Design review of a minibinder against a yam lipid-transfer protein

The target is the non-specific lipid-transfer protein from Dioscorea cayennensis subsp. rotundata.

Target sequence: MKTNIVTTKTTICTLLLLLLFSTSLHLSSAAATVTCNTITTEAAPCLGFITGKVPRPPAACCTGLKQIVKSGTTVTARRAICQCMKNAIKEFPGVKEKFLSQLPKACHVSVSFPISSHTNCNKVH

Starting binder sequence: MSEEDKIIEAKIKIVEKDAEKRPENPKLGALMKSLVEYSAVYLKDKKDPIARKIALFLLKLDIQQSTNDPELQQIFKDIYEIVEAQQ

Co-folded model of the target and the binder:
Amino acid sequence: MKTNIVTTKTTICTLLLLLLFSTSLHLSSAAATVTCNTITTEAAPCLGFITGKVPRPPAACCTGLKQIVKSGTTVTARRAICQCMKNAIKEFPGVKEKFLSQLPKACHVSVSFPISSHTNCNKVH
Amino acid sequence: MSEEDKIIEAKIKIVEKDAEKRPENPKLGALMKSLVEYSAVYLKDKKDPIARKIALFLLKLDIQQSTNDPELQQIFKDIYEIVEAQQ
């Protein structure tokens, strides 16, 4: 009885295609959202400046801030970024509002909302 | 300078050299360079509780971002344990 060699190959190919589709969907969904972990990691080099421990933001701080601004492609993304930054500022002691307010100018970055622990993120456009 | 501070300094020199080899992971490389810069600030003023908190936070991020390099990750963990103990 010679049975099912062709059927077995078809089943294995179907399973491999489903696995490839699952892998592709997984990778695609990872690229679709702004996370607070990403925002915090990119902003972390700014900590010395915004706490007054160093006199100027380092290059990594300004590069990270530019990437954060670049990721704000929609109103929803900009509000999420705003909330992530607000939460991070509130959780980290020693951040000074005067250094936060200087950060966009010091890095030559245009931001669409104030970087502050007091910003109303629901009103960010 | 204490013996523990000399250990931190030696490990930070390793981090500095390794960071120069990281064009393939620019995010980790940037965090490592920030850690190098800020470790000097921490070692200058260890009485400042804010400086200690910044150092521990940067080390935690470097640990999180180095899971694919266990030798480098262990260097960050070693520094973290020393700084955490220096209350």

All structures and binding effects described here are computed predictions rather than measurements.

The first trial is I50W, in the binder's third helix, where I50 rests against target T51, K53 and P93. When it is introduced into the starting design, which serves as the baseline, predicted binding declines sharply. The variant has no reliable placement on the target, so its contacts cannot be read. The broad, rigid tryptophan ring is probably too large for the space isoleucine fills.

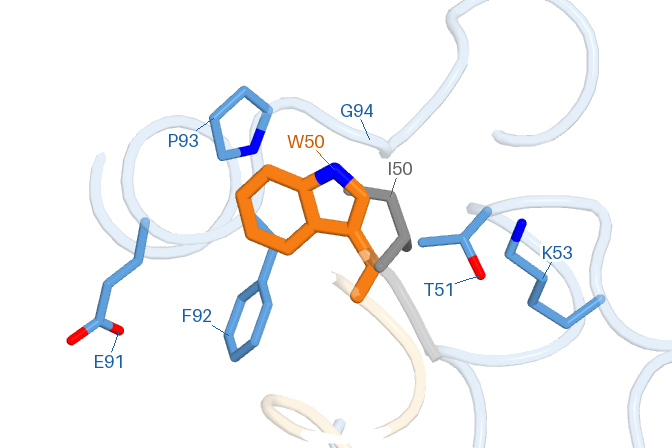
I50W near target T51, K53 and P93, with the old side chain in gray, the new one in orange and target residues in blue. These views use one predicted model apiece and draw its polar contacts as dashes; the text goes by what most predictions agree on, which may be fewer bonds.

Trial 2 combines D48Y and F57Y. Binder D48, in a loop, forms a salt bridge with target K53, while F57, in the third helix, lies against target T40, L47 and F92. The predicted change in binding is a large decrease, and the complex cannot be modelled with confidence. One mutation removes a charge pair and the other brings a hydroxyl to a largely nonpolar patch; either could be responsible.

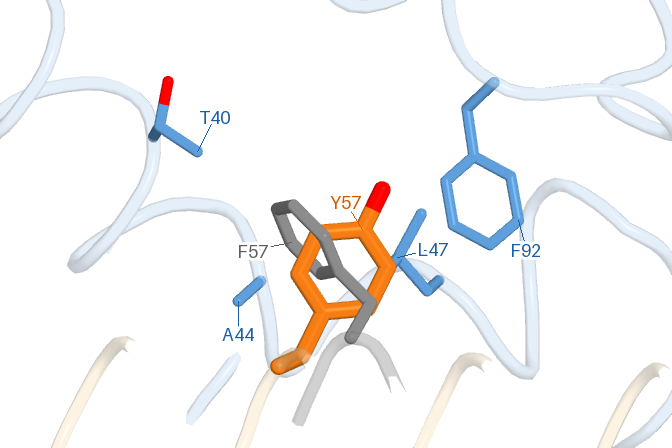
F57Y beside target T40, A44, L47 and F92, with the variant overlaid on the earlier pose.

Trial 3 pairs K33Q with K53G. Binder K33, in the second helix, has no persistent contact with the target, and binder K53, in the third, leans on target P93. The prediction for the pair is a gain in binding, and both mutations enter the baseline. Q33 stays clear of the target and G53 only grazes target F92. Elsewhere, binder Y38 gains a hydrogen bond to the backbone of target P45 and contact with P45 and V54, while binder I50 leaves target P93 and binder I54 leaves target T51. Removing a long side chain may let the helices settle differently, though this trial alone cannot divide the credit.

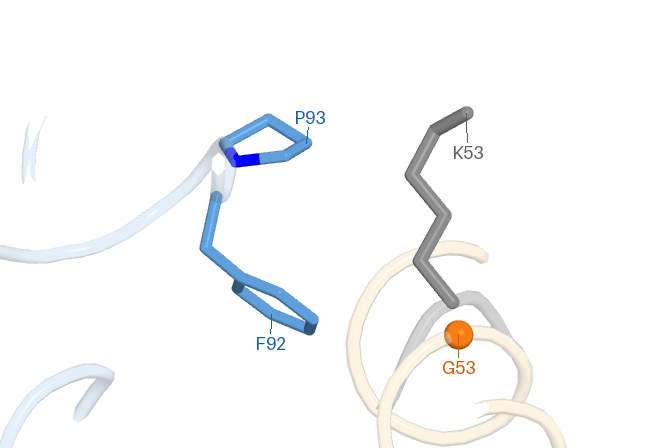
K53G next to target F92 and P93.

Trial 4 is G53K, which restores the binder's lysine where glycine skims target F92, and keeps Q33. It makes predicted binding weaker. The lysine only brushes target F92 and P93. Binder I54 recovers target T51, but binder Y38 loses its packing against target P45 and its hydrogen bonds to the backbone of P45 and G48. This isolates a benefit from glycine at position 53, probably because it allows a fit that seats Y38 well.

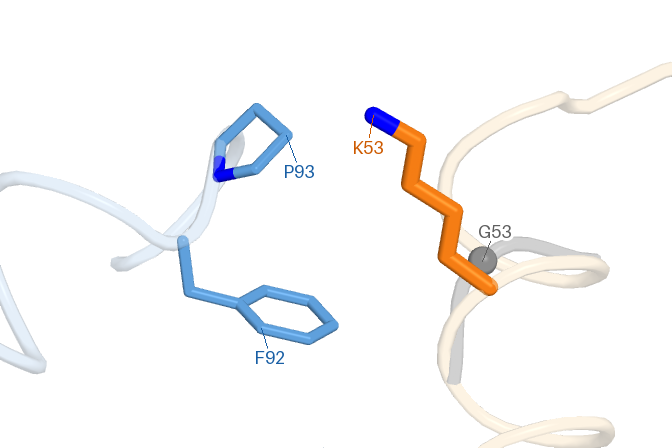
G53K alongside target F92 and P93.

Trial 5 makes I54Y in the third helix, where the binder's isoleucine nestles against target L47 and F92. The variant is predicted to bind far less tightly than the baseline, and no dependable bound arrangement emerges. Tyrosine is longer and ends in a polar group, which likely suits this close, hydrophobic site poorly.

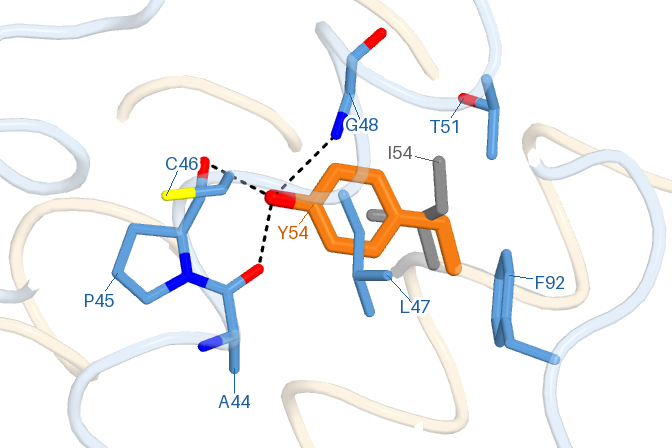
I54Y among target residues including L47, G48, T51 and F92.

Trial 6 combines E37K and D48F. Binder E37, in the second helix, touches target P58, and binder D48 holds the salt bridge to target K53. Together the mutations greatly weaken the predicted interaction, leaving the binder's position uncertain. The pair removes acidic groups and adds a positive charge, which may be unfavorable near the target's lysine. Both trials that replace D48 fare badly, but neither changes it alone.

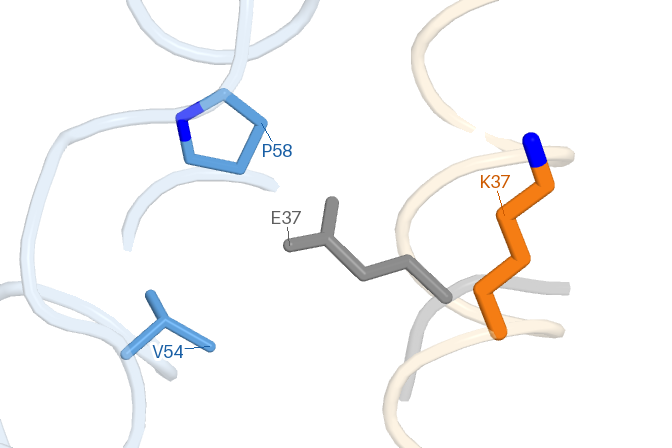
E37K near target V54 and P58, with the variant superimposed on the earlier pose.

Trial 7 is I54V, shortening the binder side chain that meets target L47 and F92. When it is introduced into the baseline, predicted binding falls steeply. Valine still reaches both residues, but binder Y38 loses its contact with target P45 and its hydrogen bonds to the backbone of P45 and G48. Taken with the tyrosine result, this suggests that position 54 needs a close match in size and shape, perhaps because it sets how the neighboring helix meets the target.

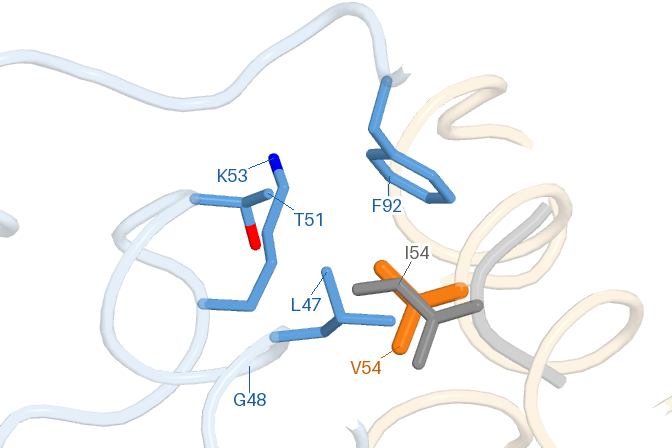
I54V with target L47, G48, T51, K53 and F92.

Trial 8 makes E37L, replacing the binder glutamate that lies against target P58. The computed change in binding is an increase, and L37 joins Q33 and G53 in the baseline. Leucine keeps the P58 contact and adds target V54, while binder I54 regains target T51. Valine and proline side chains offer a carboxylate no partner, so a hydrophobic residue probably covers them at lower cost.

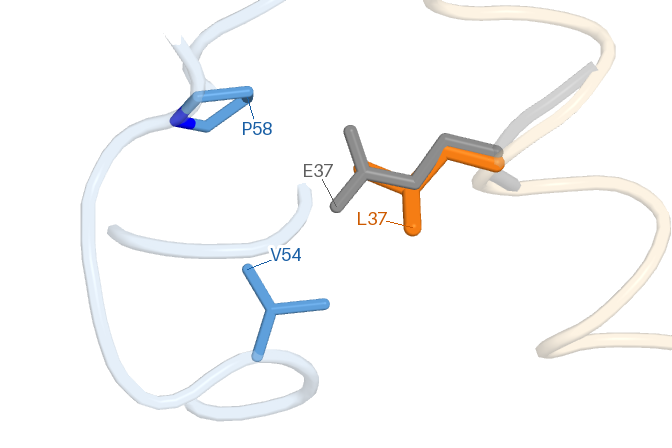
E37L beside target V54 and P58.

Trial 9 pairs A51L with G53K. Binder A51, near the start of the third helix, lightly touches target K53, and binder G53 lightly touches target F92. The prediction is a large loss of binding. L51 now presses against target K53, and the binder's new lysine against target F92 and P93, but binder I50 loses target G94 and binder I54 loses target T51. The added bulk seems to displace more useful contacts. G53K is already unfavorable alone on an earlier baseline, so the share due to A51L is unclear.

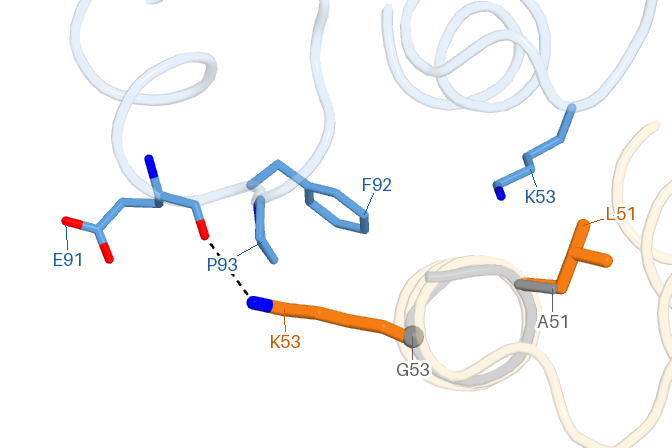
G53K and A51L near target K53, E91, F92 and P93.

Trial 10 is L31T in the second helix, where the binder's leucine sits against target T41. It makes predicted binding much weaker, with no trustworthy model of the complex. Threonine is shorter, more polar and less suited to a helix, so it may compromise the binder's own structure as well as the contact.

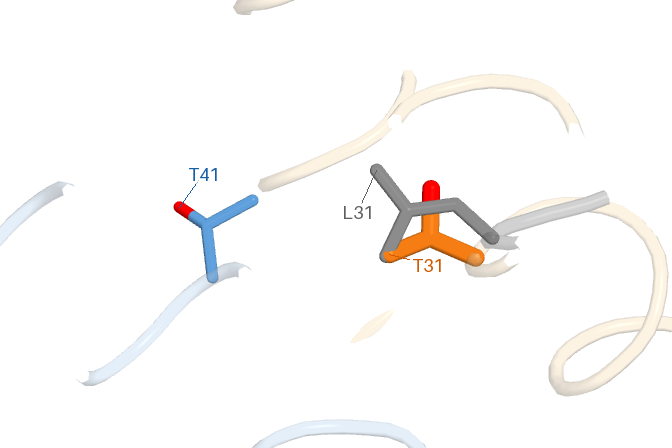
L31T next to target T41.

Trial 11 combines L58K and L61M in the third helix. Binder L58 contacts target A44, and binder L61 sits just within reach of target T40, T41 and A44. The variant is expected to bind far less tightly than the baseline, and its placement is unresolved. Burying a charged lysine against alanine is the likelier problem, since methionine preserves the hydrophobic character of leucine, but the two are not tested separately.

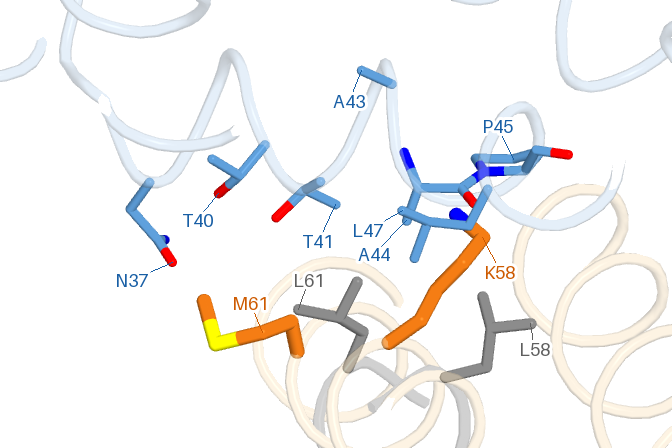
L61M and L58K near target T40, T41 and A44, with the variant overlaid on the earlier pose.

Trial 12 is A30G in the second helix, where the binder's alanine makes glancing contact with target A60. The mutation leaves the predicted interaction essentially alone, and the baseline keeps alanine. Glycine remains marginally in touch with A60, so the methyl group appears to add little. Binder L31 loses its contact with target T41 without evident cost, which suggests that the L31T result involves more than that contact.

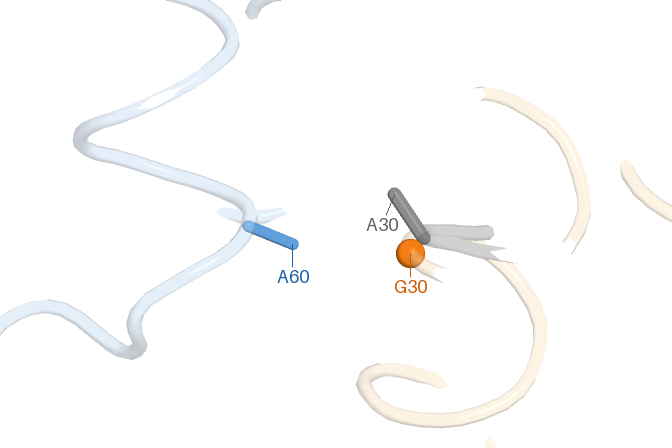
A30G opposite target A60.

Trial 13 pairs I50V with G53V. Binder I50 now lies against target T51, K53 and G94, and binder G53 skims target F92. When both mutations are introduced, predicted binding drops sharply and the model settles on no convincing arrangement. Shortening position 50 may loosen its packing, while a branched side chain at 53 may crowd the target's loop around F92. Their effects cannot be separated here.

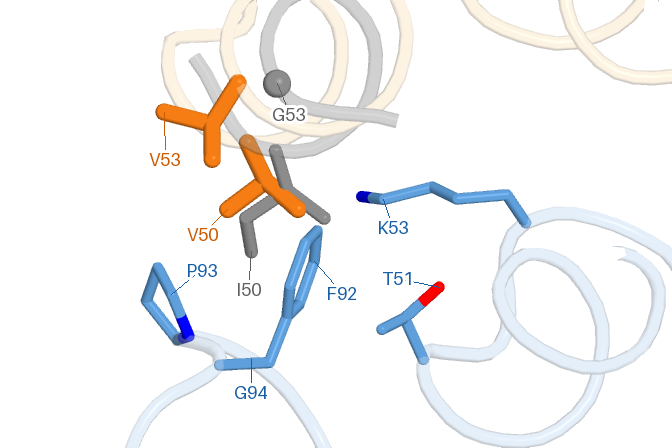
I50V and G53V near target T51, K53, F92, P93 and G94, with the variant superimposed on the earlier pose.

Trial 14 makes M32Q, at a position in the binder's second helix with no lasting target contact. Predicted binding shows no appreciable change, and the baseline retains methionine. Glutamine also stays off the target. It is similar in length and comfortable in a helix, which probably explains why it is tolerated.

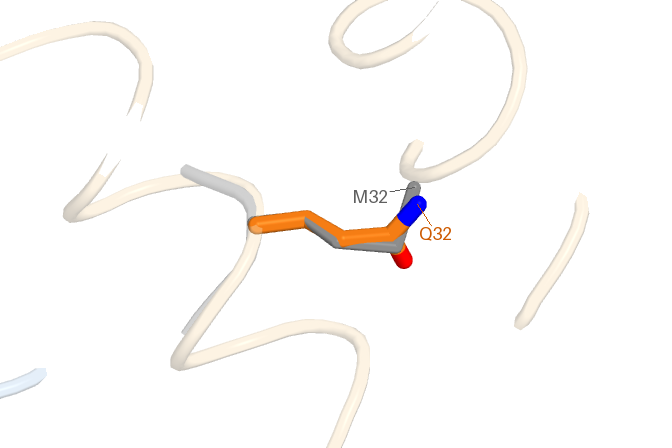
M32Q, with no target residue close enough to be drawn.

Trial 15 is S34G, in the second helix, where the binder's serine fits against target P45. The prediction is a large loss of binding. Glycine makes no sustained contact with the target. Removing even this small side chain may leave a gap over the proline and loosen the helix. Since glycine is accepted at binder positions 30 and 53, the cost appears specific to this site.

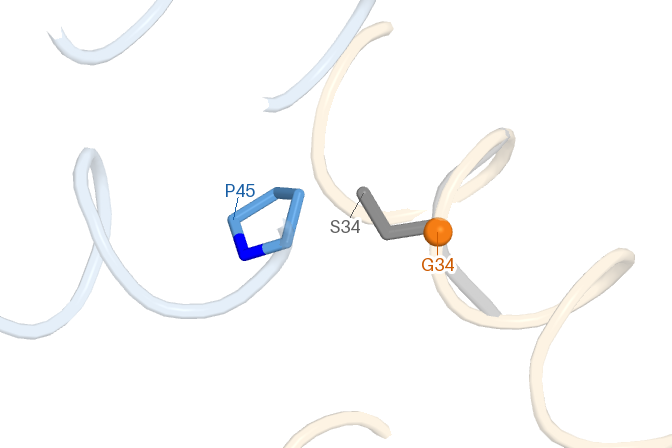
S34G beside target P45, with the earlier binder overlaid on the new pose.

Trial 16 combines A30D and I54W. Binder A30 grazes target A60, and binder I54 is set against target L47, T51 and F92. The pair makes predicted binding much weaker, and no credible bound structure results. Tryptophan is the natural suspect, given that both tyrosine and valine fare poorly at 54, although the new charge at 30 could also contribute.

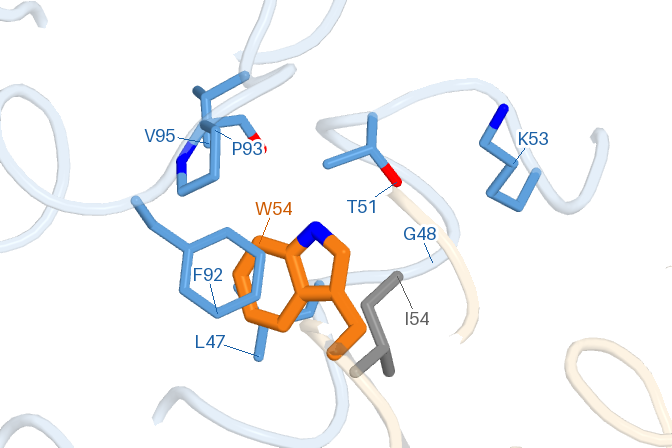
I54W among target residues including L47, T51 and F92, with the variant superimposed on the earlier pose.

Trial 17 is A30S, adding a hydroxyl to the binder residue on the fringe of target A60. The variant is predicted to bind about as tightly as the baseline and is not carried forward. Serine touches A60 just as lightly, and binder I54 loses target T51 with no clear penalty. As with glycine, a small side chain seems sufficient at this peripheral position.

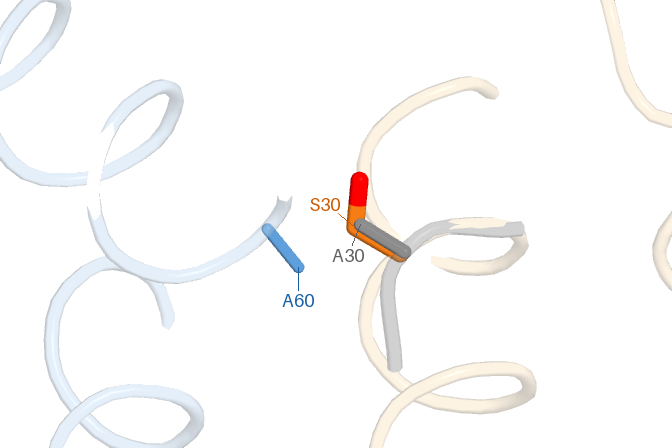
A30S opposite target A60.

The best design overall is the baseline from trial 8, carrying K33Q, E37L and K53G. It is predicted to bind far better than the starting design, and its interface is modelled with confidence.

Final binder sequence: MSEEDKIIEAKIKIVEKDAEKRPENPKLGALMQSLVLYSAVYLKDKKDPIARGIALFLLKLDIQQSTNDPELQQIFKDIYEIVEAQQ

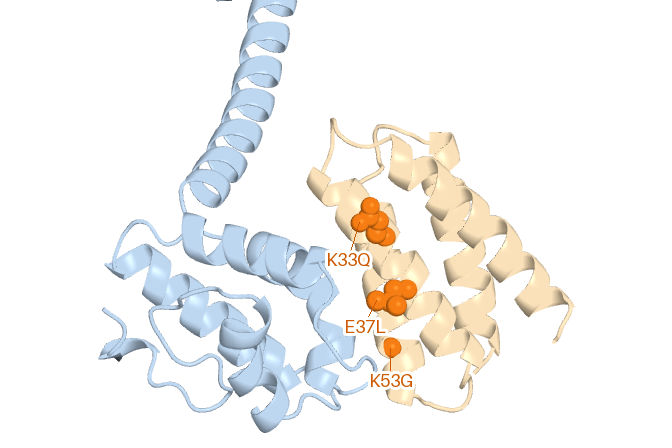
The whole final complex, with the target in pale blue, the binder in pale orange and side chains that differ from the start as orange spheres.

The predictions favor a closely fitted, mostly hydrophobic surface built from the binder's second and third helices. On the third, I54 meets target L47, T51 and F92, and isoleucine outperforms both the smaller and the aromatic replacements tried. I50 covers target T51, K53 and G94, F57 covers A44, L47 and F92, and L58 meets A44. These are best kept nonpolar and at their present size, though the evidence for 57 and 58 comes only from paired mutations. Binder position 53 does better as glycine than as lysine, apparently because it leaves room near target F92 and P93.

On the second helix, the predictions favor leucine at 37 over target V54 and P58, serine at 34 against target P45, and leucine at 31 near target T41. Binder Y38 is never mutated, but its hydrogen bonds to the backbone of target P45 and G48 disappear in the unfavorable G53K and I54V variants, so they look worth preserving. The same goes for the salt bridge from binder D48 to target K53, although its value is never isolated. Binder position 30 accepts small residues and 32 accepts glutamine, with no predicted gain. The changes to avoid are large aromatics at binder positions 50 and 54, added bulk at 53, shorter side chains at 31, 34 and 54, and probably new charge against the target's nonpolar surface.